# Changing an antibody Fv against a Mesorhizobium protein

The target is a nuclear transport factor 2 family protein from Mesorhizobium.

Target sequence: MSQTDEGLISAAVERYILAMSVADEEGLRSIFHPSASVIGNYQNAVEWLSVDAYVGEVLGAGLPPNHGPSWTISLIDVTNDAGIVKIENEFGSMKFTDYLSLLKISGEWKIVSKLYHLHQ

Starting Fv, with heavy and light chains each numbered sequentially: VH: QVQLVQSGAEVKKTGSSVKVSCKASGYTSTAYFIHWVRQAPGQALEWMGHFFLAEDETKYNDKFKGRVTLTVDRSMSTAYMELSSLRSEDTAMYYCKTNYKRSSYWGQGTMVTVSS VL: DIVMTQSPDSLAVSLGERATINCKSSQSLLDPKLKLNYLTWYQQKPGQPPKLLIYWASYRASGVPDRFSGSGSGTDFTLTISSLQAEDVAVYYCQNYNLRRLTFGQGTKVEIK

Modelled complex:
């Protein structure tokens, strides 16, 4: 795999994090594939959101200015036009892991799924 | 600058219905929630339900199940709350609300007075 | 449903003194995908709709004086007014802003002693 693809994926992750930090609807919709899902366990049930539902929650929740937990990419694994990213996030005492699955479509990496996990 | 403007005060008899409108100006995203909340005189705020525009989804507080209908007219940027089979204890100030980005927006309130 | 319980129901505080309001939820308000607590505080004066003071447990809304602060996480939250002013006489509500369902505390009436 080319270093260029890992660099492009890292840039896509940064754009995603920045769009979240300012509740940028256009930014989020440009980074996520329209058919993507946001998935995780929440309060003893599976949450499975469409992109529209996820963006609606981001906008409707009223995220704080520059809500940007510290973040580190702990894994990028790319096979041709498919990739995964593992992101470790911290905010105060809260620790999170996000798994992103990405697909290269017309030269651009799009997020096709986000799996989230809250650590104790 | 989002503004939510509600319809005017209503005086209704028990057993009838009321339909309150909430027109949004300055913002017309399909990706947000419109909530309806009421407050009887001297009482705490009470959530009635919401309309989620991204999925055309409604959810209701079970206390009101069967009596509340929430709808949206997207072309007019207007949400509606209809409460049927009115009782005297439904006398309250009714609010629509939404959050957008980092702000909370409330309508000015619609007083509904129910008398026999 | 997530039950929100405030304490005290009413509070009388001298001008310039600290007012403290507690709010407890029956379940955690932490949202793991948004990475924040679903807790807001509102101020409501007679004849007015509620005014947002604090969102996501600890962030002051625009235009809210810095004497208002929020803290807490999970199930236990606090609103503090560090130096009570005359214009702070109001009813204060905590709210669970879980996007699927909102629930409100019963309110705390703050008065000048």
């Amino acid at each position: 795999m080319s270093q260029t693809d890992e660099g492009l994926i890292s840039a896509a992750v940064e754009r995603y994090i920045l769009a979240m930090s300012v509740a940028d609807e256009e930014g989020l919709r440009s980074i996520f594939h329209p058919s993507a899902s946001v998935i995780g366990n929440y309060q003893n049930a599976v949450e499975w959101l469409s992109v529209d539902a996820y963006v609606g929650e981001v906008l409707g929740a009223g995220l704080p200015p520059n809500h940007g937990p510290s973040w580190t990419i702990s894994l990028i694994d790319v096979t041709n036009d498919a990739g995964i990213v593992k992101i470790e996030n911290e905010f105060g005492s809260m620790k999170f892991t996000d798994y992103l699955s990405l697909l290269k479509i017309s030269g651009e990496w799009k997020i096709v799924s986000k799996l989230y996990h809250l650590h104790q | 600058q989002v503004q939510l403007v509600q319809s005017g005060a209503e005086v209704k008899k028990t057993g009838s219905s009321v339909k309150v409108s909430c027109k949004a100006s300055g913002y017309t995203s399909t990706a947000y929630f419109i909530h309806w909340v009421r407050q009887a005189p001297g009482q705490a705020l009470e959530w009635m339900g919401h309309f989620f525009l991204a999925e055309d989804e409604t959810k209701y507080n079970d206390k009101f199940k069967g009596r509340v209908t929430l709808t949206v007219d997207r072309s007019m940027s207007t949400a509606y709350m209809e409460l049927s089979s009115l009782r005297s204890e439904d006398t309250a100030m009714y609010y629509c609300k939404t959050n957008y980005k980092r702000s909370s927006y409330w309508g000015q309130g619609t007083m509904v007075t129910v008398s026999s | 449903d997530i039950v929100m319980t405030q304490s005290p129901d009413s509070l009388a505080v001298s001008l310039g003194e600290r007012a403290t309001i507690n709010c407890k939820s029956s379940q955690s308000l932490l949202d793991p995908k948004l990475k924040l607590n679903y807790l807001t505080w509102y101020q409501q004066k007679p004849g007015q709709p509620p005014k947002l003071l604090i969102y996501w447990a600890s962030y002051r809304a625009s235009g809210v004086p810095d004497r208002f602060s929020g803290s807490g996480s999970g199930t236990d939250f606090t609103l503090t007014i560090s130096s009570l002013q005359a214009e702070d006489v109001a009813v204060y509500y905590c709210q669970n802003y879980n996007l699927r369902r909102l629930t409100f505390g019963q309110g705390t009436k703050v008065e000048i002693k």

All structures and binding effects described here come from computation, and none has been measured.

Round 1. Light Y97F, in CDR-L3, is predicted to bind better than the starting sequence. The tyrosine hydrogen-bonds to the backbone of target G60 and rests against target A61, while phenylalanine, which lacks the hydroxyl, holds no steady contact. The antibody shifts: heavy A54 meets target A53, and heavy Y100 and K101 reach target L59, as light S28 leaves target Q43 and light L30 leaves target M94 and L118. The benefit may come from this new seating, and the change is carried forward.

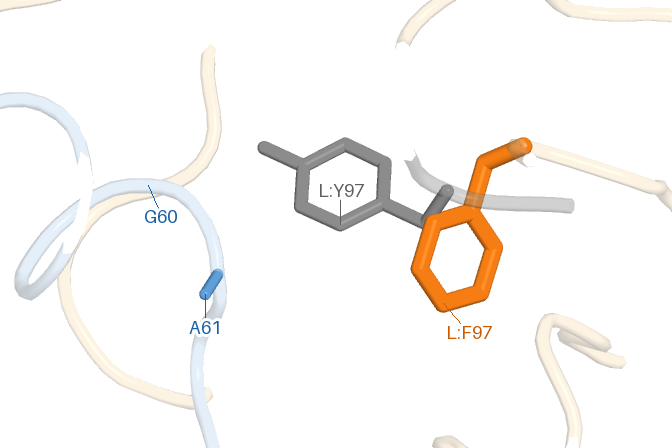
Light Y97F beside target G60 and A61, with the old side chain in gray, the new one in orange and target residues in blue. In every panel, a dashed line is a polar contact in that particular model; some don't hold up in repeat predictions, and the text doesn't count them.

Round 2. The double change light L34F/L99I scores far below the parent sequence. In the parent, light L34 in CDR-L1 lies against target Y42 and M94, and light L99 in CDR-L3 touches target Q43. The variant cannot be placed reliably on the target, so its contacts are unknown. A bulkier ring or a differently branched side chain might fit poorly, but neither change can be blamed alone.

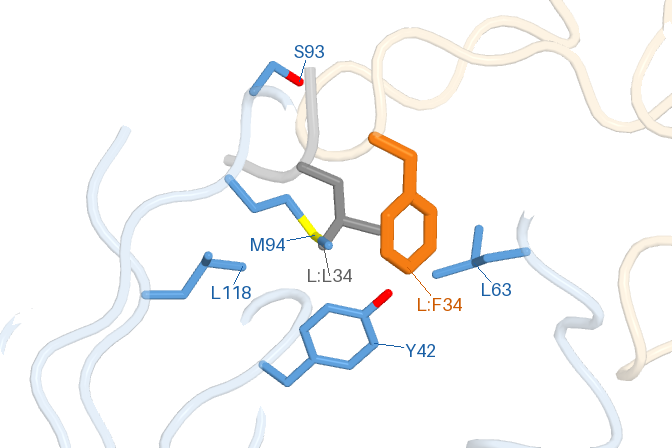
Light L34F with target Y42, L63, S93, M94 and L118.

Round 3. Heavy Y100W, in CDR-H3, makes a much poorer predicted binder. The tyrosine leans on target L59, at the end of a helix, and with tryptophan no dependable binding arrangement emerges. The double ring may be too large for this spot, although there are no new contacts to confirm it.

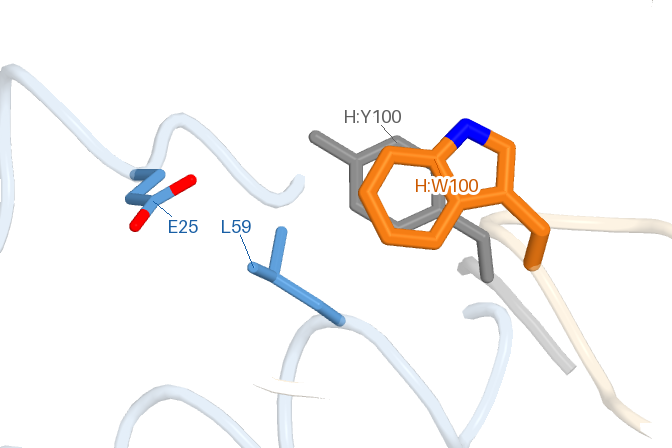
Heavy Y100W with target E25 and L59.

Round 4. Light K33L, in CDR-L1, is inferior to the parent sequence by the score. Lysine runs along target L118, H119 and Q120 and donates a hydrogen bond to the L118 backbone. Leucine still touches L118 and Q120 but loses that bond and the H119 contact. This suggests that the target's C-terminal stretch prefers a partner with a polar tip.

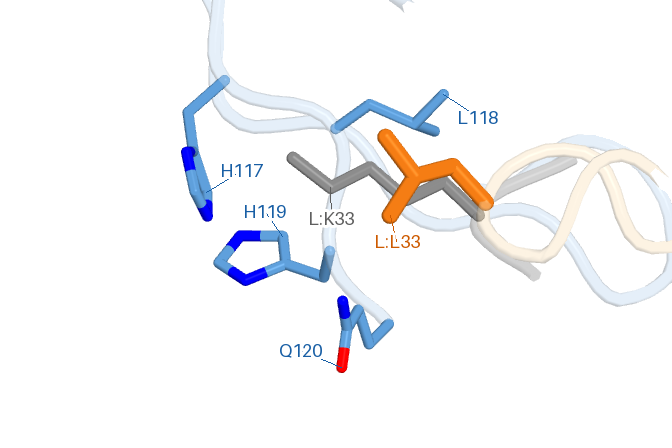
Light K33L alongside target H117, L118, H119 and Q120.

Round 5. With heavy R102Q, in CDR-H3, the design scores above the parent sequence. Arginine spreads across the target loop from G62 to P65 and hydrogen-bonds to the backbone of target L63. Glutamine keeps that bond and the P65 contact, while neighboring heavy K101 gains a hydrogen bond to the backbone of target A23. A shorter, neutral side chain seems sufficient here and may let its neighbor settle. The change joins the parent sequence.

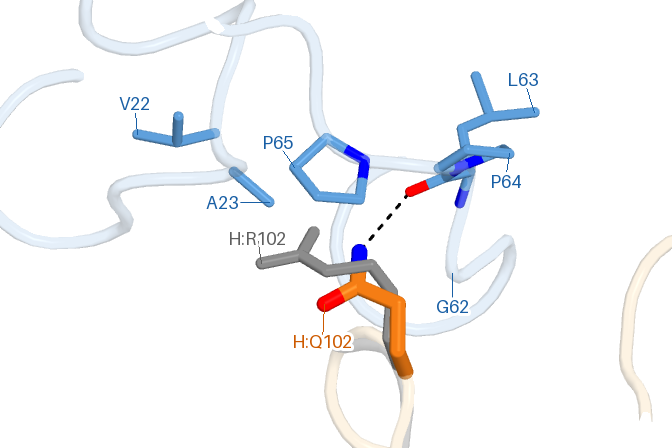
Heavy R102Q with target V22, A23 and the stretch from G62 to P65.

Round 6. Light Y59S, in CDR-L2, is predicted to bind far worse. The tyrosine sits against target P64, a commonly favorable pairing of aromatic ring and proline, whereas serine only grazes it. The antibody moves, gaining hydrogen bonds from heavy N99 and K101 to the target backbone at G60 and G62, but losing those from heavy K101 to target A23 and light K33 to target L118. The ring probably helps hold the whole arrangement in place.

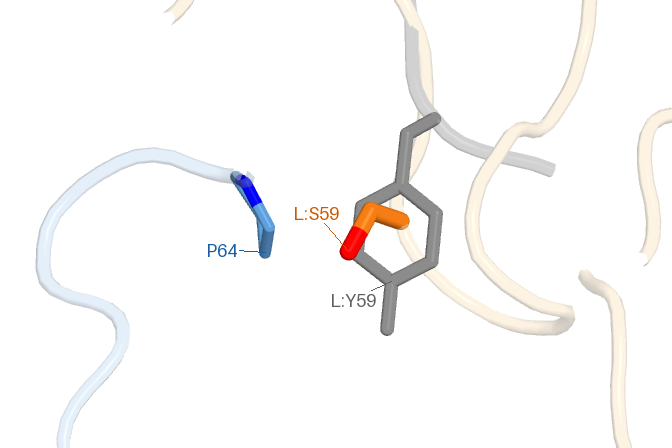
Light Y59S next to target P64.

Round 7. Heavy Y32E, in CDR-H1, scores below the parent sequence. Tyrosine offers a hydrogen bond to target E25 and a nonpolar surface to target L59. Glutamate makes no lasting contact, and its negative charge is plausibly unwelcome near E25. A new contact between heavy A31 and target D52 does not make up the difference.

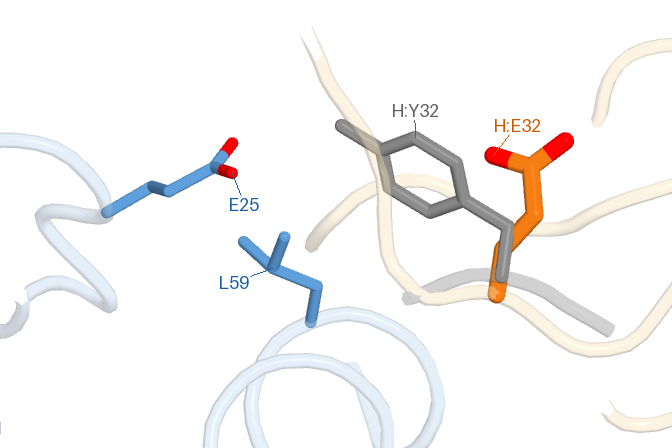
Heavy Y32E with target E25 and L59.

Round 8. Light K33Q gives a better predicted binder. Like lysine, glutamine touches target L118 and hydrogen-bonds to its backbone, and nearby light D31 now presses against target Y42. Taken with the leucine result in round 4, this suggests that the position benefits from hydrogen bonding and has no need of a positive charge. The glutamine is kept.

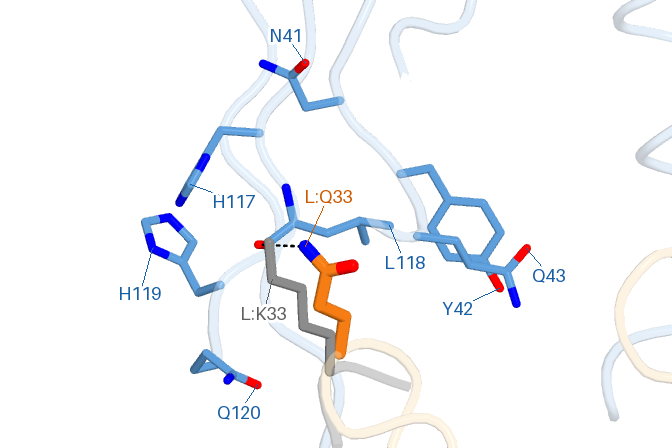
Light K33Q with target N41 to Q43 and H117 to Q120.

Round 9. By the score, light F97R is inferior to the parent sequence. Where phenylalanine has no persistent contact, arginine hydrogen-bonds to the backbone of target G60 and A61. Light L99 also gains contacts with target E57 and G60, while heavy F33 loses its contact with E57. Both tyrosine and arginine bond to this backbone and both score below phenylalanine, so a polar group here may cost more in lost hydration or altered fit than its bonds return.

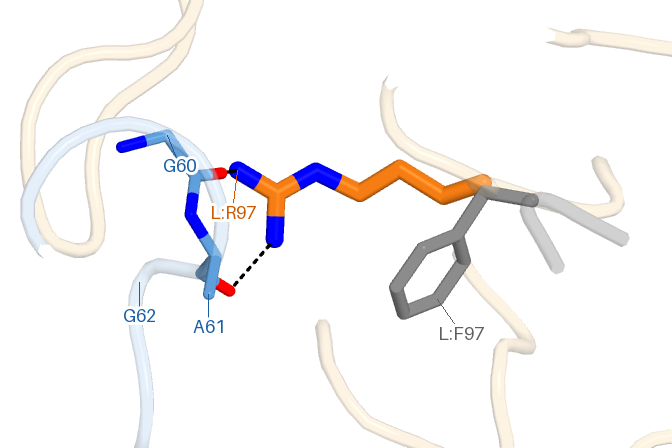
Light F97R beside target G60, A61 and G62.

Round 10. Light D31F, in CDR-L1, falls far below the parent sequence in score. Aspartate both touches and hydrogen-bonds to target Y42, but phenylalanine lies against target A61 in a shifted complex. Light S28 and L30 pick up contacts around target Y42, Q43 and M94, while heavy A54, Y100 and K101 lose theirs with target A53, L59 and A23, respectively. The large ring appears to reseat the light chain at the heavy chain's expense.

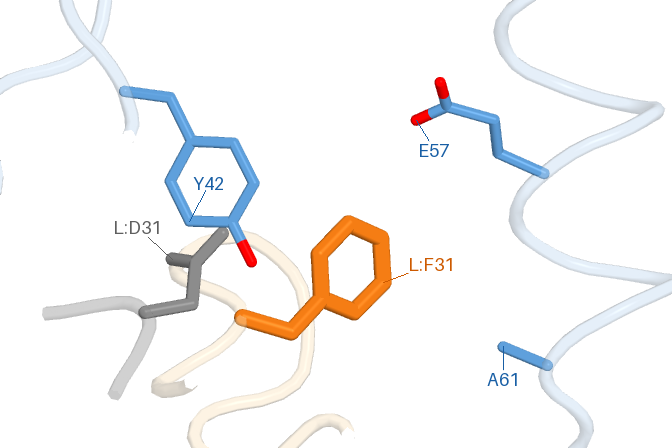
Light D31F with target Y42, E57 and A61, with the old binder laid onto the new pose.

Round 11. The framework change light Y55W is predicted to bind much worse. Tyrosine contacts target P64, and tryptophan extends that reach to target G62 and L63. Elsewhere, light L34 gains a hydrogen bond to target S93, but close contacts are lost between heavy F33 and target E57, light D31 and target Y42, and light K35 and target S93. Extra bulk at this loop may disturb the fit across the interface.

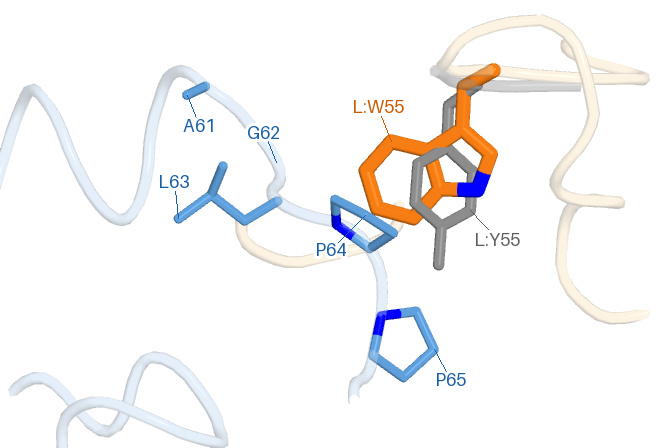
Light Y55W along the target segment from A61 to P65.

Round 12. Light Y38F, in CDR-L1, yields a far poorer predicted binder. The tyrosine hydrogen-bonds to target Y42 and Q43, while phenylalanine merely brushes Y42. One possible reading is that a large ring stripped of its polar tip is a poor neighbor for these two residues, though the lost bonds need not be the whole explanation.

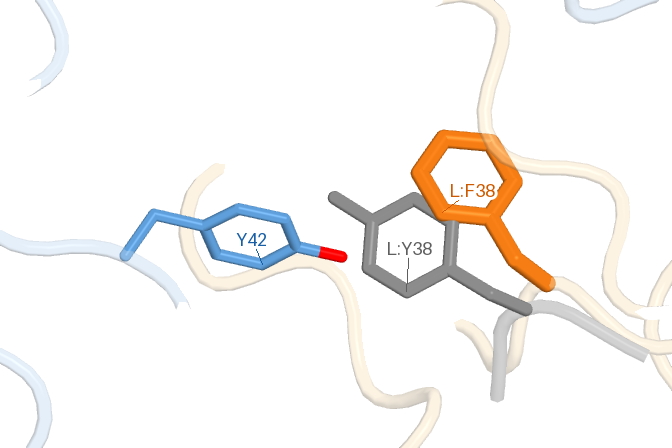
Light Y38F near target Y42, with the old binder laid onto the new pose.

Round 13. Light P32N/Y38Q, a pair of CDR-L1 changes, is superior by the score. Light position 32 stays at the fringe, with proline skimming target Q120 and asparagine skimming H119 and Q120. Light Q38 gives up the tyrosine's bonds to target Y42 and Q43 and has no stable contact, so those bonds are dispensable in this setting. The local contacts do not explain the gain, which may arise elsewhere: light W56 and F97 now meet target A61, and light L99 meets target E57. Neither change can be credited alone, and both are carried forward.

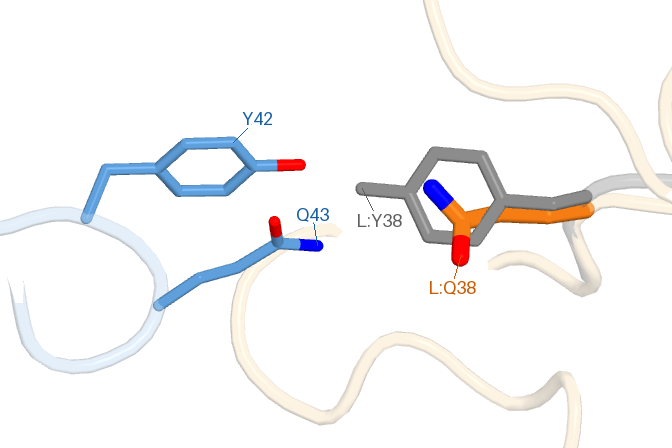
Light Y38Q with target Y42 and Q43.

Round 14. Light K35Y, in CDR-L1, scores about level with the parent sequence. Lysine touches target S93 and Q120. Tyrosine keeps both, adds target M94 and hydrogen-bonds to the backbone of target H119 and Q120, while heavy A31 reaches target D52. These additions bring no clear predicted benefit, perhaps because bonds to a chain end are worth little. The lysine stays.

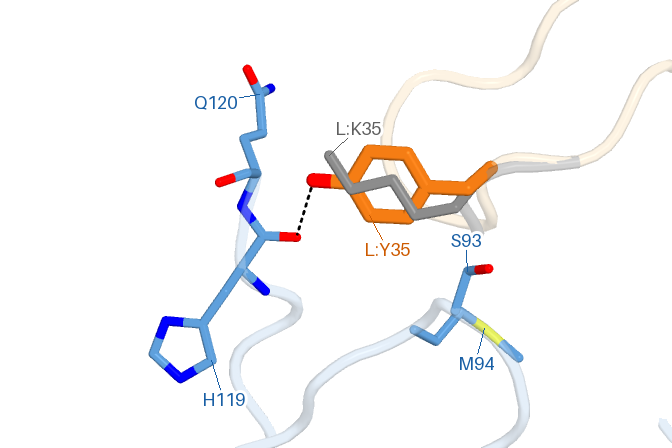
Light K35Y with target S93, M94, H119 and Q120.

The best design is the one from round 13, carrying heavy R102Q and light P32N/K33Q/Y38Q/Y97F. It is predicted to bind far better than the starting Fv, and its interface is modelled with confidence.

Final sequence: VH: QVQLVQSGAEVKKTGSSVKVSCKASGYTSTAYFIHWVRQAPGQALEWMGHFFLAEDETKYNDKFKGRVTLTVDRSMSTAYMELSSLRSEDTAMYYCKTNYKQSSYWGQGTMVTVSS VL: DIVMTQSPDSLAVSLGERATINCKSSQSLLDNQLKLNQLTWYQQKPGQPPKLLIYWASYRASGVPDRFSGSGSGTDFTLTISSLQAEDVAVYYCQNFNLRRLTFGQGTKVEIK

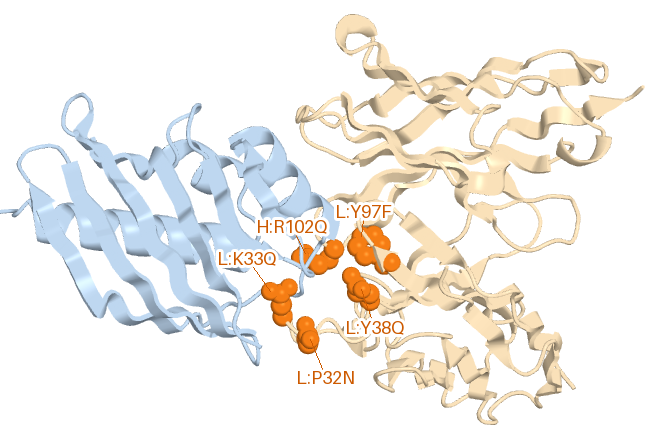
The whole final complex, with the target in pale blue, the binder in pale orange and side chains that differ from the start as orange spheres.

The predictions favor aromatic rings around target P64, supplied by light Y55, W56 and Y59 with help from light L36. Size appears to matter, since both serine at light 59 and tryptophan at light 55 fare badly. On the same target loop, glutamine is preferred to arginine at heavy 102 for bonding to the L63 backbone.

Along the target helix from D52 to A61, the favored surface is largely nonpolar: heavy F33, F52, A54 and Y100, and light F97 and L99. Heavy K101 adds hydrogen bonds to the target backbone at A23 and L59, and light R100 forms a salt bridge with target E57. Around target Y42, the predictions favor a small polar residue at light 31 and a neutral hydrogen-bonding one at light 33, where the final glutamine touches target L118 and bonds to the backbone of target N41 and Q43. Beside them, light L34 covers target Y42 and M94.

The predictions argue against tryptophan at heavy 100, glutamate at heavy 32, tyrosine or arginine at light 97, and nonpolar replacements at light 31, 33 and 38. Added contacts at one position do not reliably improve predicted binding, so each change is best judged by how the whole antibody sits afterward.